# Editing a minibinder against a flavin reductase family protein

The target is a flavin reductase family protein from Actinomycetes.

Target sequence: MNNEVAPLGVPAQQNLLTSFRHVMAAVCTPVSVVTTIAGGRPHGTTVSAFASLSINPPMVLVSLDRHSALLTLIRETGAFGLNVLSSGQSALAVNFARKGETKFVNVAWDLKAGVPRLPGTCGFLACDVAEAVAGGDHVVLLGHVRFVEPTGGQPLTYHSREFGTHAALEEATA

Starting binder: NFKKYFDSEDELFDAIFNNNDSTEESIKIDKEFDDYLRKTRGKDSKGGYTLKEYMDFLKYRKKR

The predicted pose of the binder on its target:
């Protein structure tokens, strides 16, 4: 009798991964499009794994798949744009989440501070790569912020596989 | 609206969560860079690397 069924640890690891994905889907995240420009061509990918990192100096972090085509390009250019999407921009989030070379077809953009900027966002940051840090199957880029354009407005969120926005908690009224 | 590009909500979630914009070329370049670091620095990219190390790799890559 050949018993090549996975050891007991494999079901526990599969449960860990399933529970991990479940918890992470429940986390309400902002949504961005990270961009760079190479050879005059803009490139971009939807990213939810970004955050502020430092005040002095101003820094952010962005996590990209180690095999990301965008990451490969940013390694060469040394710069990226962080386009923090607004609540009306879920279509951009979906468009830039796909693979391929046609993500910028029929997408408005301009060059600002050396990187592609998407209009109508909550904010735009132009960053220089300071460091690249391995994190499992991803690379965390640490970026020095060179330029910031705050615009305000309602943010795009992603939570439980749904796009949404922020709503402040209501205060009781008399 | 996501169904224009994705077959399911799970596929979209994975695309957003993993930033899965890889290509055969980007995967190949990443493997070449790891090999370069092992040969020349005794390390791999999992421990981090500098922009200069990657630019040195690009020079090495041109010579092949």
């Amino acid at each position: 009798m050949n018993n090549e069924v996975a050891p007991l640890g494999v079901p526990a690891q599969q449960n860990l991964l399933t529970s991990f994905r479940h918890v992470m889907a429940a986390v309400c995240t902002p949504v961005s499009v990270v961009t760079t420009i190479a050879g005059g061509r803009p490139h971009g990918t939807t990213v939810s794994a970004f955050a502020s990192l430092s005040i002095n100096p101003p820094m952010v972090l962005v996590s990209l798949d180690r095999h990301s085509a965008l990451l490969t390009l940013i390694r060469e250019t040394g710069a990226f744009g962080l386009n923090v999407l607004s609540s009306g921009q879920s279509a951009l989030a979906v468009n830039f989440a796909r693979k391929g070379e046609t993500k910028f077809v029929n997408v408005a953009w301009d060059l600002k501070a050396g990187v592609p900027r998407l209009p109508g966002t909550c904010g735009f940051l132009a960053c220089d790569v300071a460091e690249a840090v391995a994190g499992g199957d991803h690379v965390v880029l640490l970026g020095h912020v060179r330029f910031v354009e705050p615009t305000g407005g309602q943010p795009l969120t992603y939570h439980s596989r749904e796009f949404g926005t922020h709503a402040a908690l209501e205060e009781a009224t008399a | 609206n996501f169904k224009k590009y994705f077959d399911s909500e799970d596929e979209l979630f994975d695309a957003i969560f993993n930033n899965n914009d890889s290509t055969e070329e980007s995967i190949k370049i990443d493997k070449e860079f790891d090999d370069y670091l092992r040969k020349t620095r005794g390390k791999d990219s999992k421990g981090g690397y500098t922009l200069k190390e990657y630019m040195d790799f690009l020079k090495y890559r041109k010579k092949r």

All structures and binding outcomes here are computed predictions, not measurements.

## The first helix and nearby loops

The first mutant changes binder Asp10 to Glu, Asp21 to Gln and Ser45 to Tyr. Asp10 pairs with target Arg161, Asp21 hydrogen-bonds to target Thr45, Ser68 and nearby backbone, and Ser45 grazes the surface. This variant is predicted to bind about equally, so the start remains the working design. Glu10 adds target Arg21, Gln21 shifts toward target Lys99 and Lys103, and Tyr45 finds no lasting partner. Gains and losses may cancel.

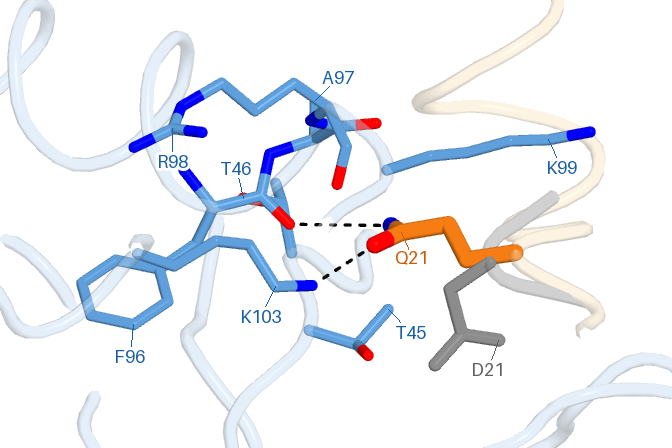
Asp21 to Gln, with the old side chain gray, the new one orange, and target residues including Thr45, Lys99 and Lys103 blue. The close-ups each come from a single predicted structure, whose polar contacts are dashed; only those that persist from model to model count as bonds in the text.

Next come Phe6 to Trp and Asn19 to Asp. Phe6 rests on target Val94, Ala97 and Arg98, while Asn19 bonds to the backbone of target Asp65. The mutant is predicted to engage the target less strongly than the working design. Trp6 loses Val94, and Asp19, despite a new bond to target His138, puts negative charge beside Asp65. Either could be responsible.

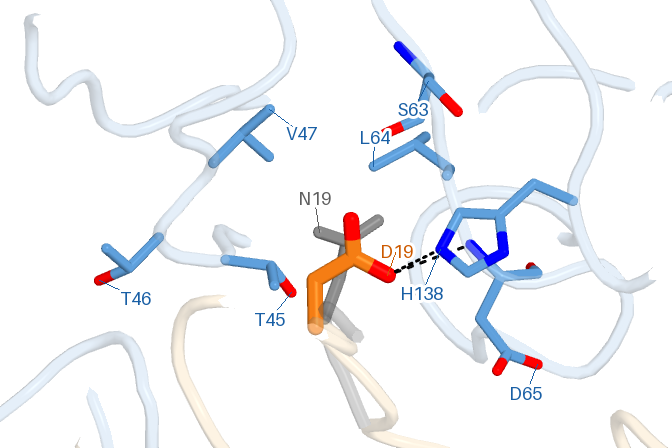
Asn19 to Asp, near target Leu64, Asp65 and His138.

Phe6 to Trp returns alongside Phe17 to Tyr and Asp30 to Arg. Phe17 touches target Phe20 and Met24, and Asp30 engages target Arg66 and His67. With these edits, predicted affinity falls sharply. No reliable bound arrangement emerges, so contacts cannot explain the loss, though repulsion between Arg30 and Arg66 is plausible.

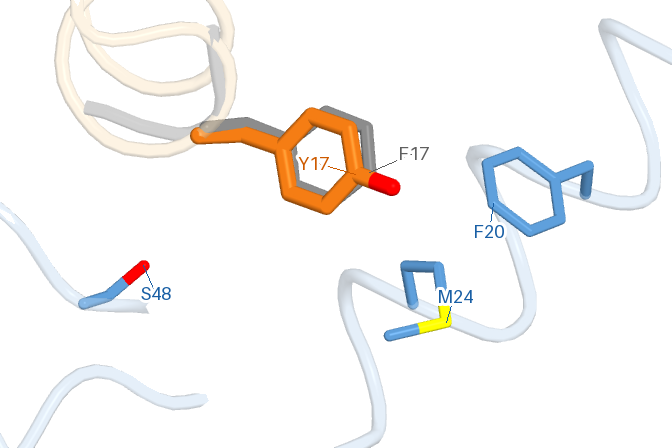
Phe17 to Tyr, with target Phe20, Met24 and Ser48.

## Around target Arg75 and His67

Binder Tyr49 to Glu replaces a ring that hydrogen-bonds to target Arg75 and lies against target Ala132. In the model, this stabilizes the complex, and Glu49 joins the working design. It forms a salt bridge with Arg75 and a backbone hydrogen bond with Ala132, while binder Gly48 bonds to target Glu131 and binder Phe33 meets Arg75. Matching the arginine's charge probably helps seat the whole loop.

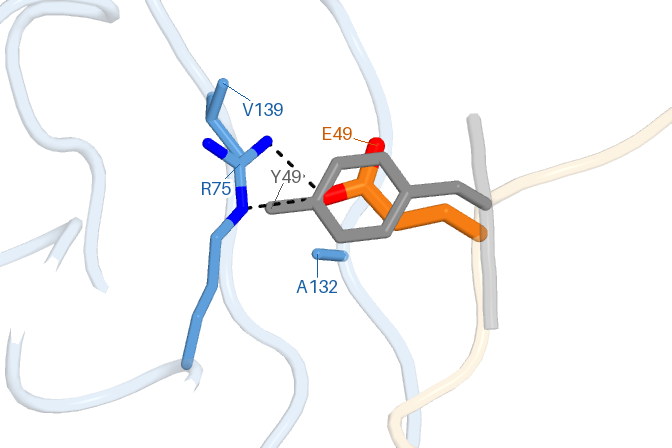
Tyr49 to Glu, beside target Arg75 and Ala132.

Tyr54 to Phe removes the hydroxyl from a ring lying against target Arg75 and Glu76. It is predicted to preserve affinity and is not kept. Phe54 touches both residues too, suggesting that the hydroxyl contributes little.

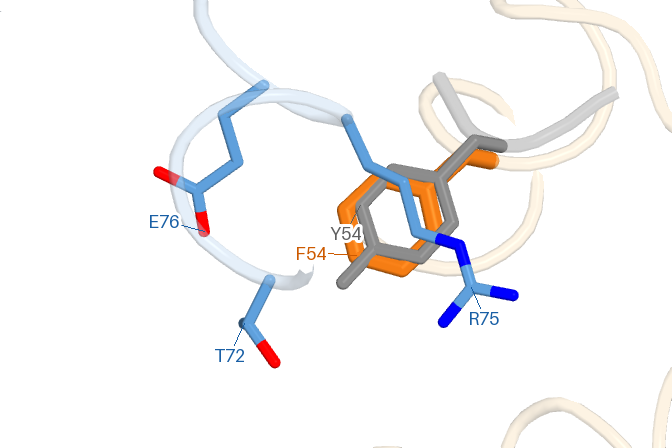
Tyr54 to Phe, with target Thr72, Arg75 and Glu76.

Gly48 to His adds a side chain where the binder backbone bonds to target Glu131. This is expected to leave binding as is, and Gly48 stays. His48 trades that bond for contact with target Val133, apparently an even exchange.

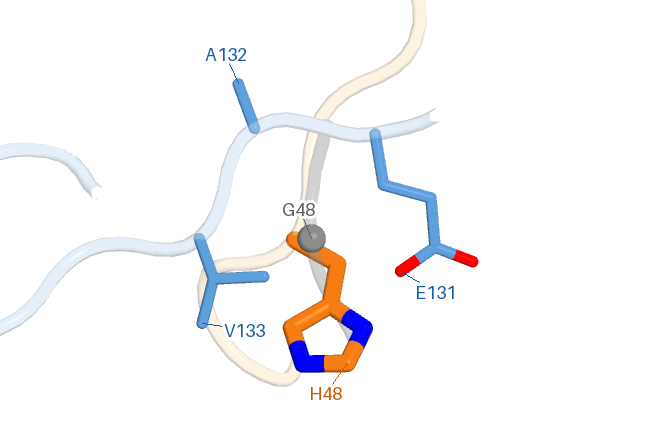
Gly48 to His, near target Glu131, Ala132 and Val133.

Another mutant combines Phe2 to Trp, Gly48 to Trp and Glu49 to Lys. Phe2 touches target Val94, while the other two hold target Glu131, Ala132 and Arg75. This variant is predicted to bind worse than the working design. Trp2 keeps its contact, but the loop at 48 and 49 loses its salt bridge and backbone bonds. Positive charge near Arg75 is a likely cause, though tryptophan's bulk may contribute.

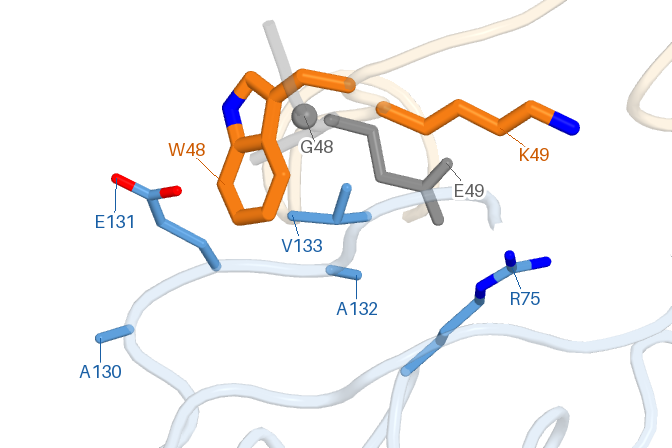
Glu49 to Lys and Gly48 to Trp, with target Arg75, Glu131, Ala132 and Val133.

Ile27 to Val trims a side chain resting on target His67. The mutant is modelled to bind about as strongly as the working design, which stands. Valine still reaches His67, so the extra carbon seems dispensable.

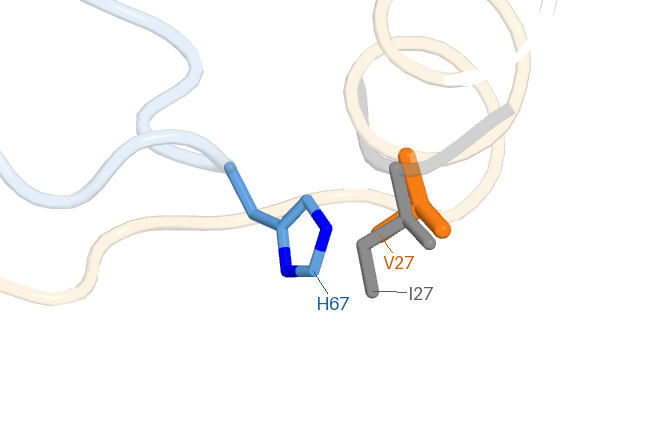
Ile27 to Val, beside target His67.

Asp30 to Ser is paired with Tyr54 to Phe. Asp30 forms a salt bridge with target Arg66 and a hydrogen bond with target His67, and Tyr54 lies on target Arg75 and Glu76. Predicted affinity rises, and both edits are kept. Ser30 gives up the salt bridge but retains His67, which binder Lys31 now touches too. Since Phe54 alone changes little, the serine probably matters, perhaps by letting the helix settle against His67.

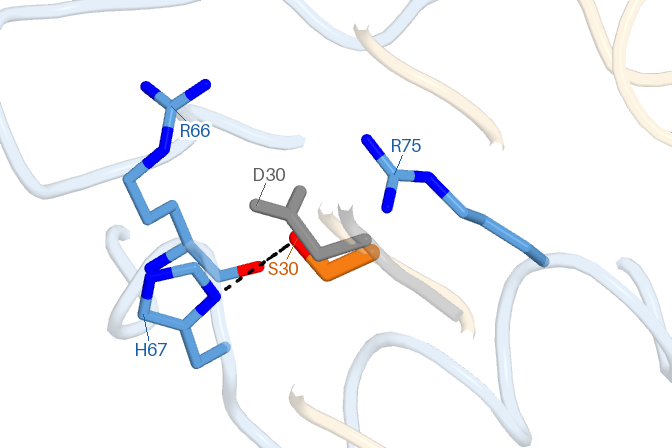
Asp30 to Ser, with target Arg66, His67 and Arg75.

## The central loop and its flanking helices

The next edits are Ile16 to Met, Phe17 to Ile and Asp21 to Ser. Ile16 contacts target Tyr158 and Phe163, Phe17 contacts target Phe20 and Met24, and Asp21 bonds to target Thr45, Ser68 and the Ala69 and Leu70 backbone. Together they greatly destabilize the modelled complex. Met16 reaches further, but Ile17 loses the ring's packing and Ser21 keeps only Thr45. Those losses plausibly dominate.

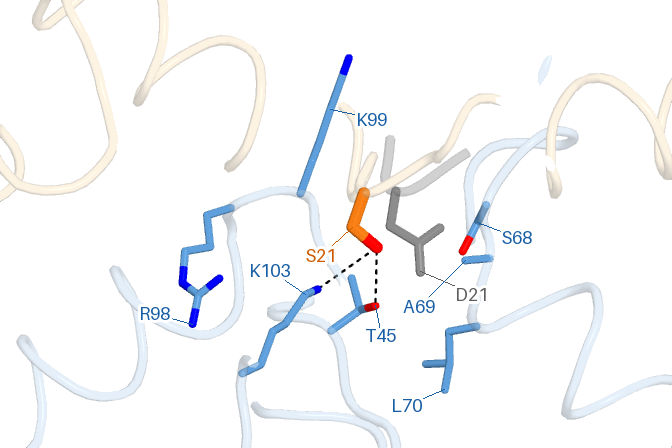
Asp21 to Ser, near target Thr45, Ser68, Ala69 and Leu70.

Now take Asn18 to Phe, Asp34 to Glu and Leu51 to Ile. Asn18 bonds through its backbone to target His138, Asp34 hardly reaches target Arg66, and Leu51 sits against target Arg75, Gly78 and Val129. The set is predicted to enhance affinity and is carried forward. Phe18 keeps the bond while covering target Phe20 and His138, the longer Glu34 pairs with Arg66, and Ile51 keeps the same neighbors. Added packing and charge pairing may both help.

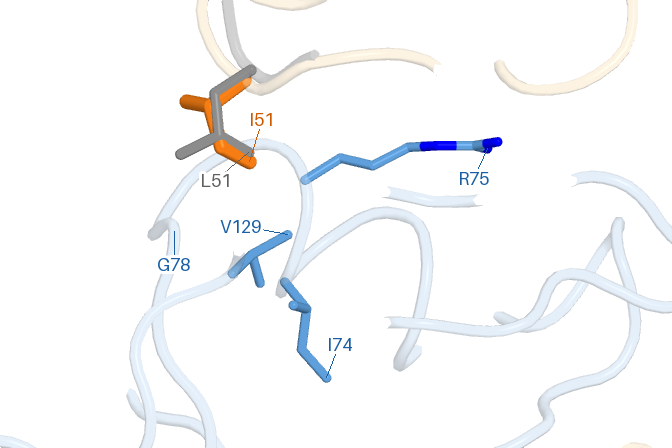
Leu51 to Ile, among target Ile74, Arg75, Gly78 and Val129.

Ser22 to Ala alters a loop residue touching target His67. Binding is expected to stay about level, so Ser22 remains. Ala22 retains His67 and its backbone bonds to target Lys99, suggesting the hydroxyl is not essential here.

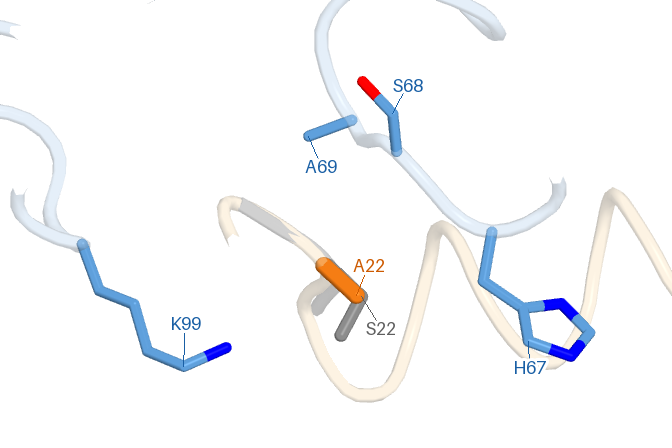
Ser22 to Ala, near target His67 and Lys99.

Phe17 to Met comes with Ile27 to Val and Met55 to His. Phe17 now touches target Met24, Thr29 and Tyr158, Ile27 touches target His67, and Met55 skims target Glu76. This variant is predicted to bind better and becomes the working design. Met17 keeps only Tyr158, His55 bonds to the Glu76 backbone, and binder Ser22 bonds to target Lys99. Val27 was neutral earlier, so the new bonds or a more flexible residue 17 may explain the gain.

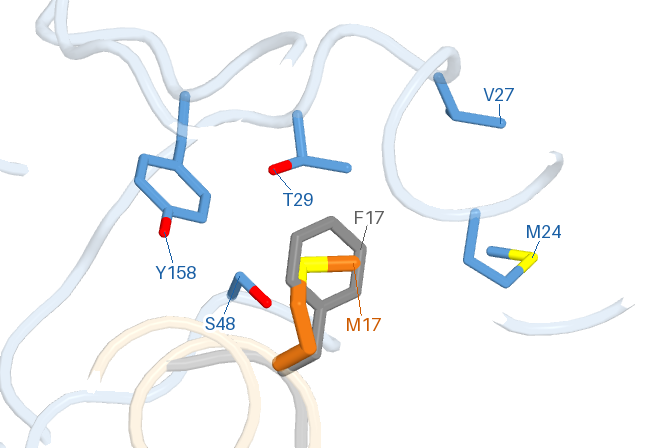
Phe17 to Met, with target Met24, Thr29 and Tyr158.

Ile16 to Met is then combined with Phe33 to Gln. Ile16 touches target Tyr158 and Phe163 and bonds to target Ser48, while Phe33 leans on target Arg75. The mutant is predicted to bind less strongly. Met16 adds target Val31 and Thr46 but loses the bond to Ser48's backbone, and Gln33 scarcely meets Arg75. Either loss could outweigh the added packing.

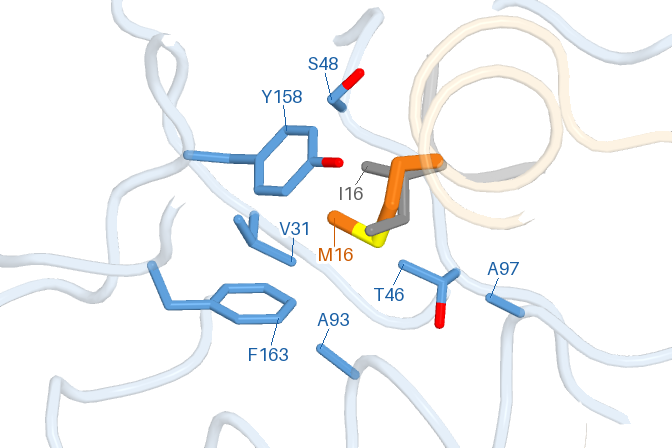
Ile16 to Met, among target Val31, Thr46, Ser48, Tyr158 and Phe163.

## Around target Arg21 and Asp65

Asn1 to Ser and Asp14 to Met replace, respectively, a glancing contact with target Val94 and a salt bridge with target Arg21. Predicted affinity stays about where it was, and neither is kept. Ser1 has no stable partner, while Met14 lies along Arg21, where packing may substitute for charge pairing.

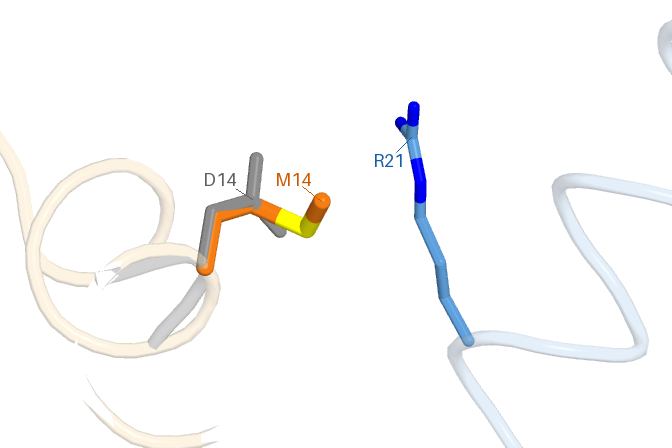
Asp14 to Met, beside target Arg21.

Asp10 to Glu, Asn19 to Gly and Lys52 to Glu follow. Asp10 pairs with target Arg161, Asn19 bonds to the target backbone at Ser63 and Asp65, and Lys52 has no regular partner. The modelled complex is about as stable, so the working design stands. Glu10 only brushes target Arg21, and neither Gly19 nor Glu52 holds a contact. The contacts do not explain why these losses cost so little.

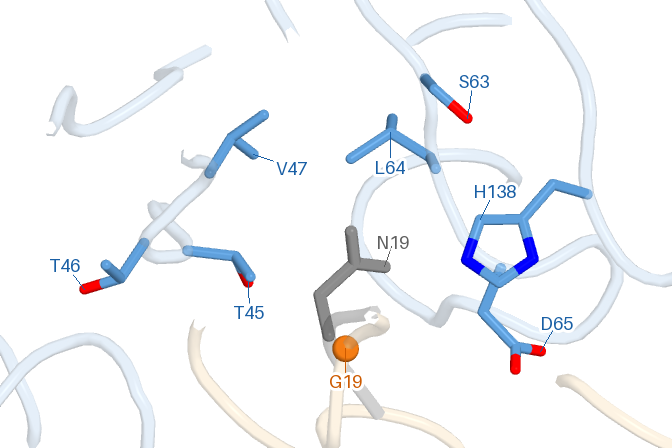
Asn19 to Gly, near target Ser63, Leu64 and Asp65.

Asn19 to Gly also appears with Phe13 to Tyr and Lys31 to Glu. Phe13 nestles among target Arg21, Met24, Ala25, Tyr158 and Arg161, and Lys31 touches target His67. The set is predicted to preserve affinity and is not adopted. Tyr13 bonds to the Arg21 and Ala25 backbone and Glu31 to His67, perhaps offsetting bonds lost at binder positions 16, 19 and 30.

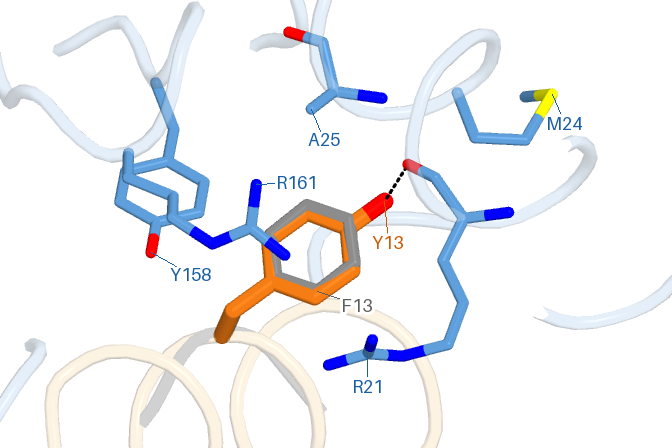
Phe13 to Tyr, among target Arg21, Met24, Ala25, Tyr158 and Arg161.

## The whole interface

The best design carries Phe17 to Met, Asn18 to Phe, Ile27 to Val, Asp30 to Ser, Asp34 to Glu, Tyr49 to Glu, Leu51 to Ile, Tyr54 to Phe and Met55 to His. It is predicted to bind far better than the start, with a confidently modelled interface.

Final binder: NFKKYFDSEDELFDAIMFNNDSTEESVKISKEFEDYLRKTRGKDSKGGETIKEFHDFLKYRKKR

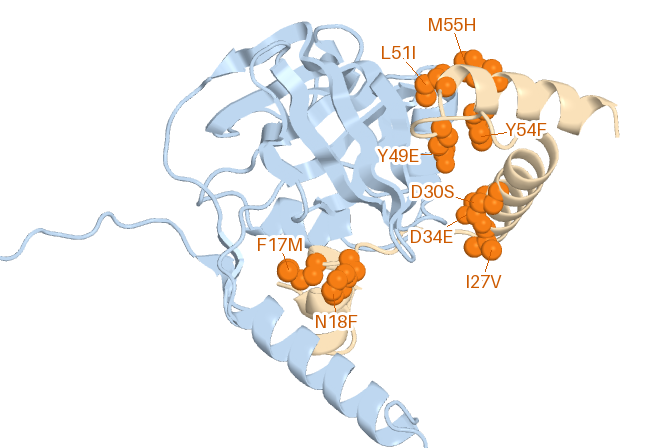
The final complex, with the target pale blue, the binder pale orange and side chains that differ from the start as orange spheres.

The predictions favor hydrophobic binder residues at 13, 16, 17 and 18, facing target Phe20, Met24, Tyr158 and Phe163. Binder Asp21 supplies a hydrogen-bond network around target Thr45 and Ser68. Near target His67 and Arg66, they favor a small polar residue at 30 and a long acidic one at 34. Target Arg75 suits an acid at 49, surrounded by nonpolar side chains at 33, 51 and 54, with His55 bonding nearby.

Binder positions 10, 14, 22 and 27 appear tolerant of the substitutions tried. The predictions argue against positive charge at 30 or 49, an acid at 19, Trp6, Met16, Ser21, Gln33, Trp48, and Tyr or Ile at 17, although each of these was tried only alongside other edits.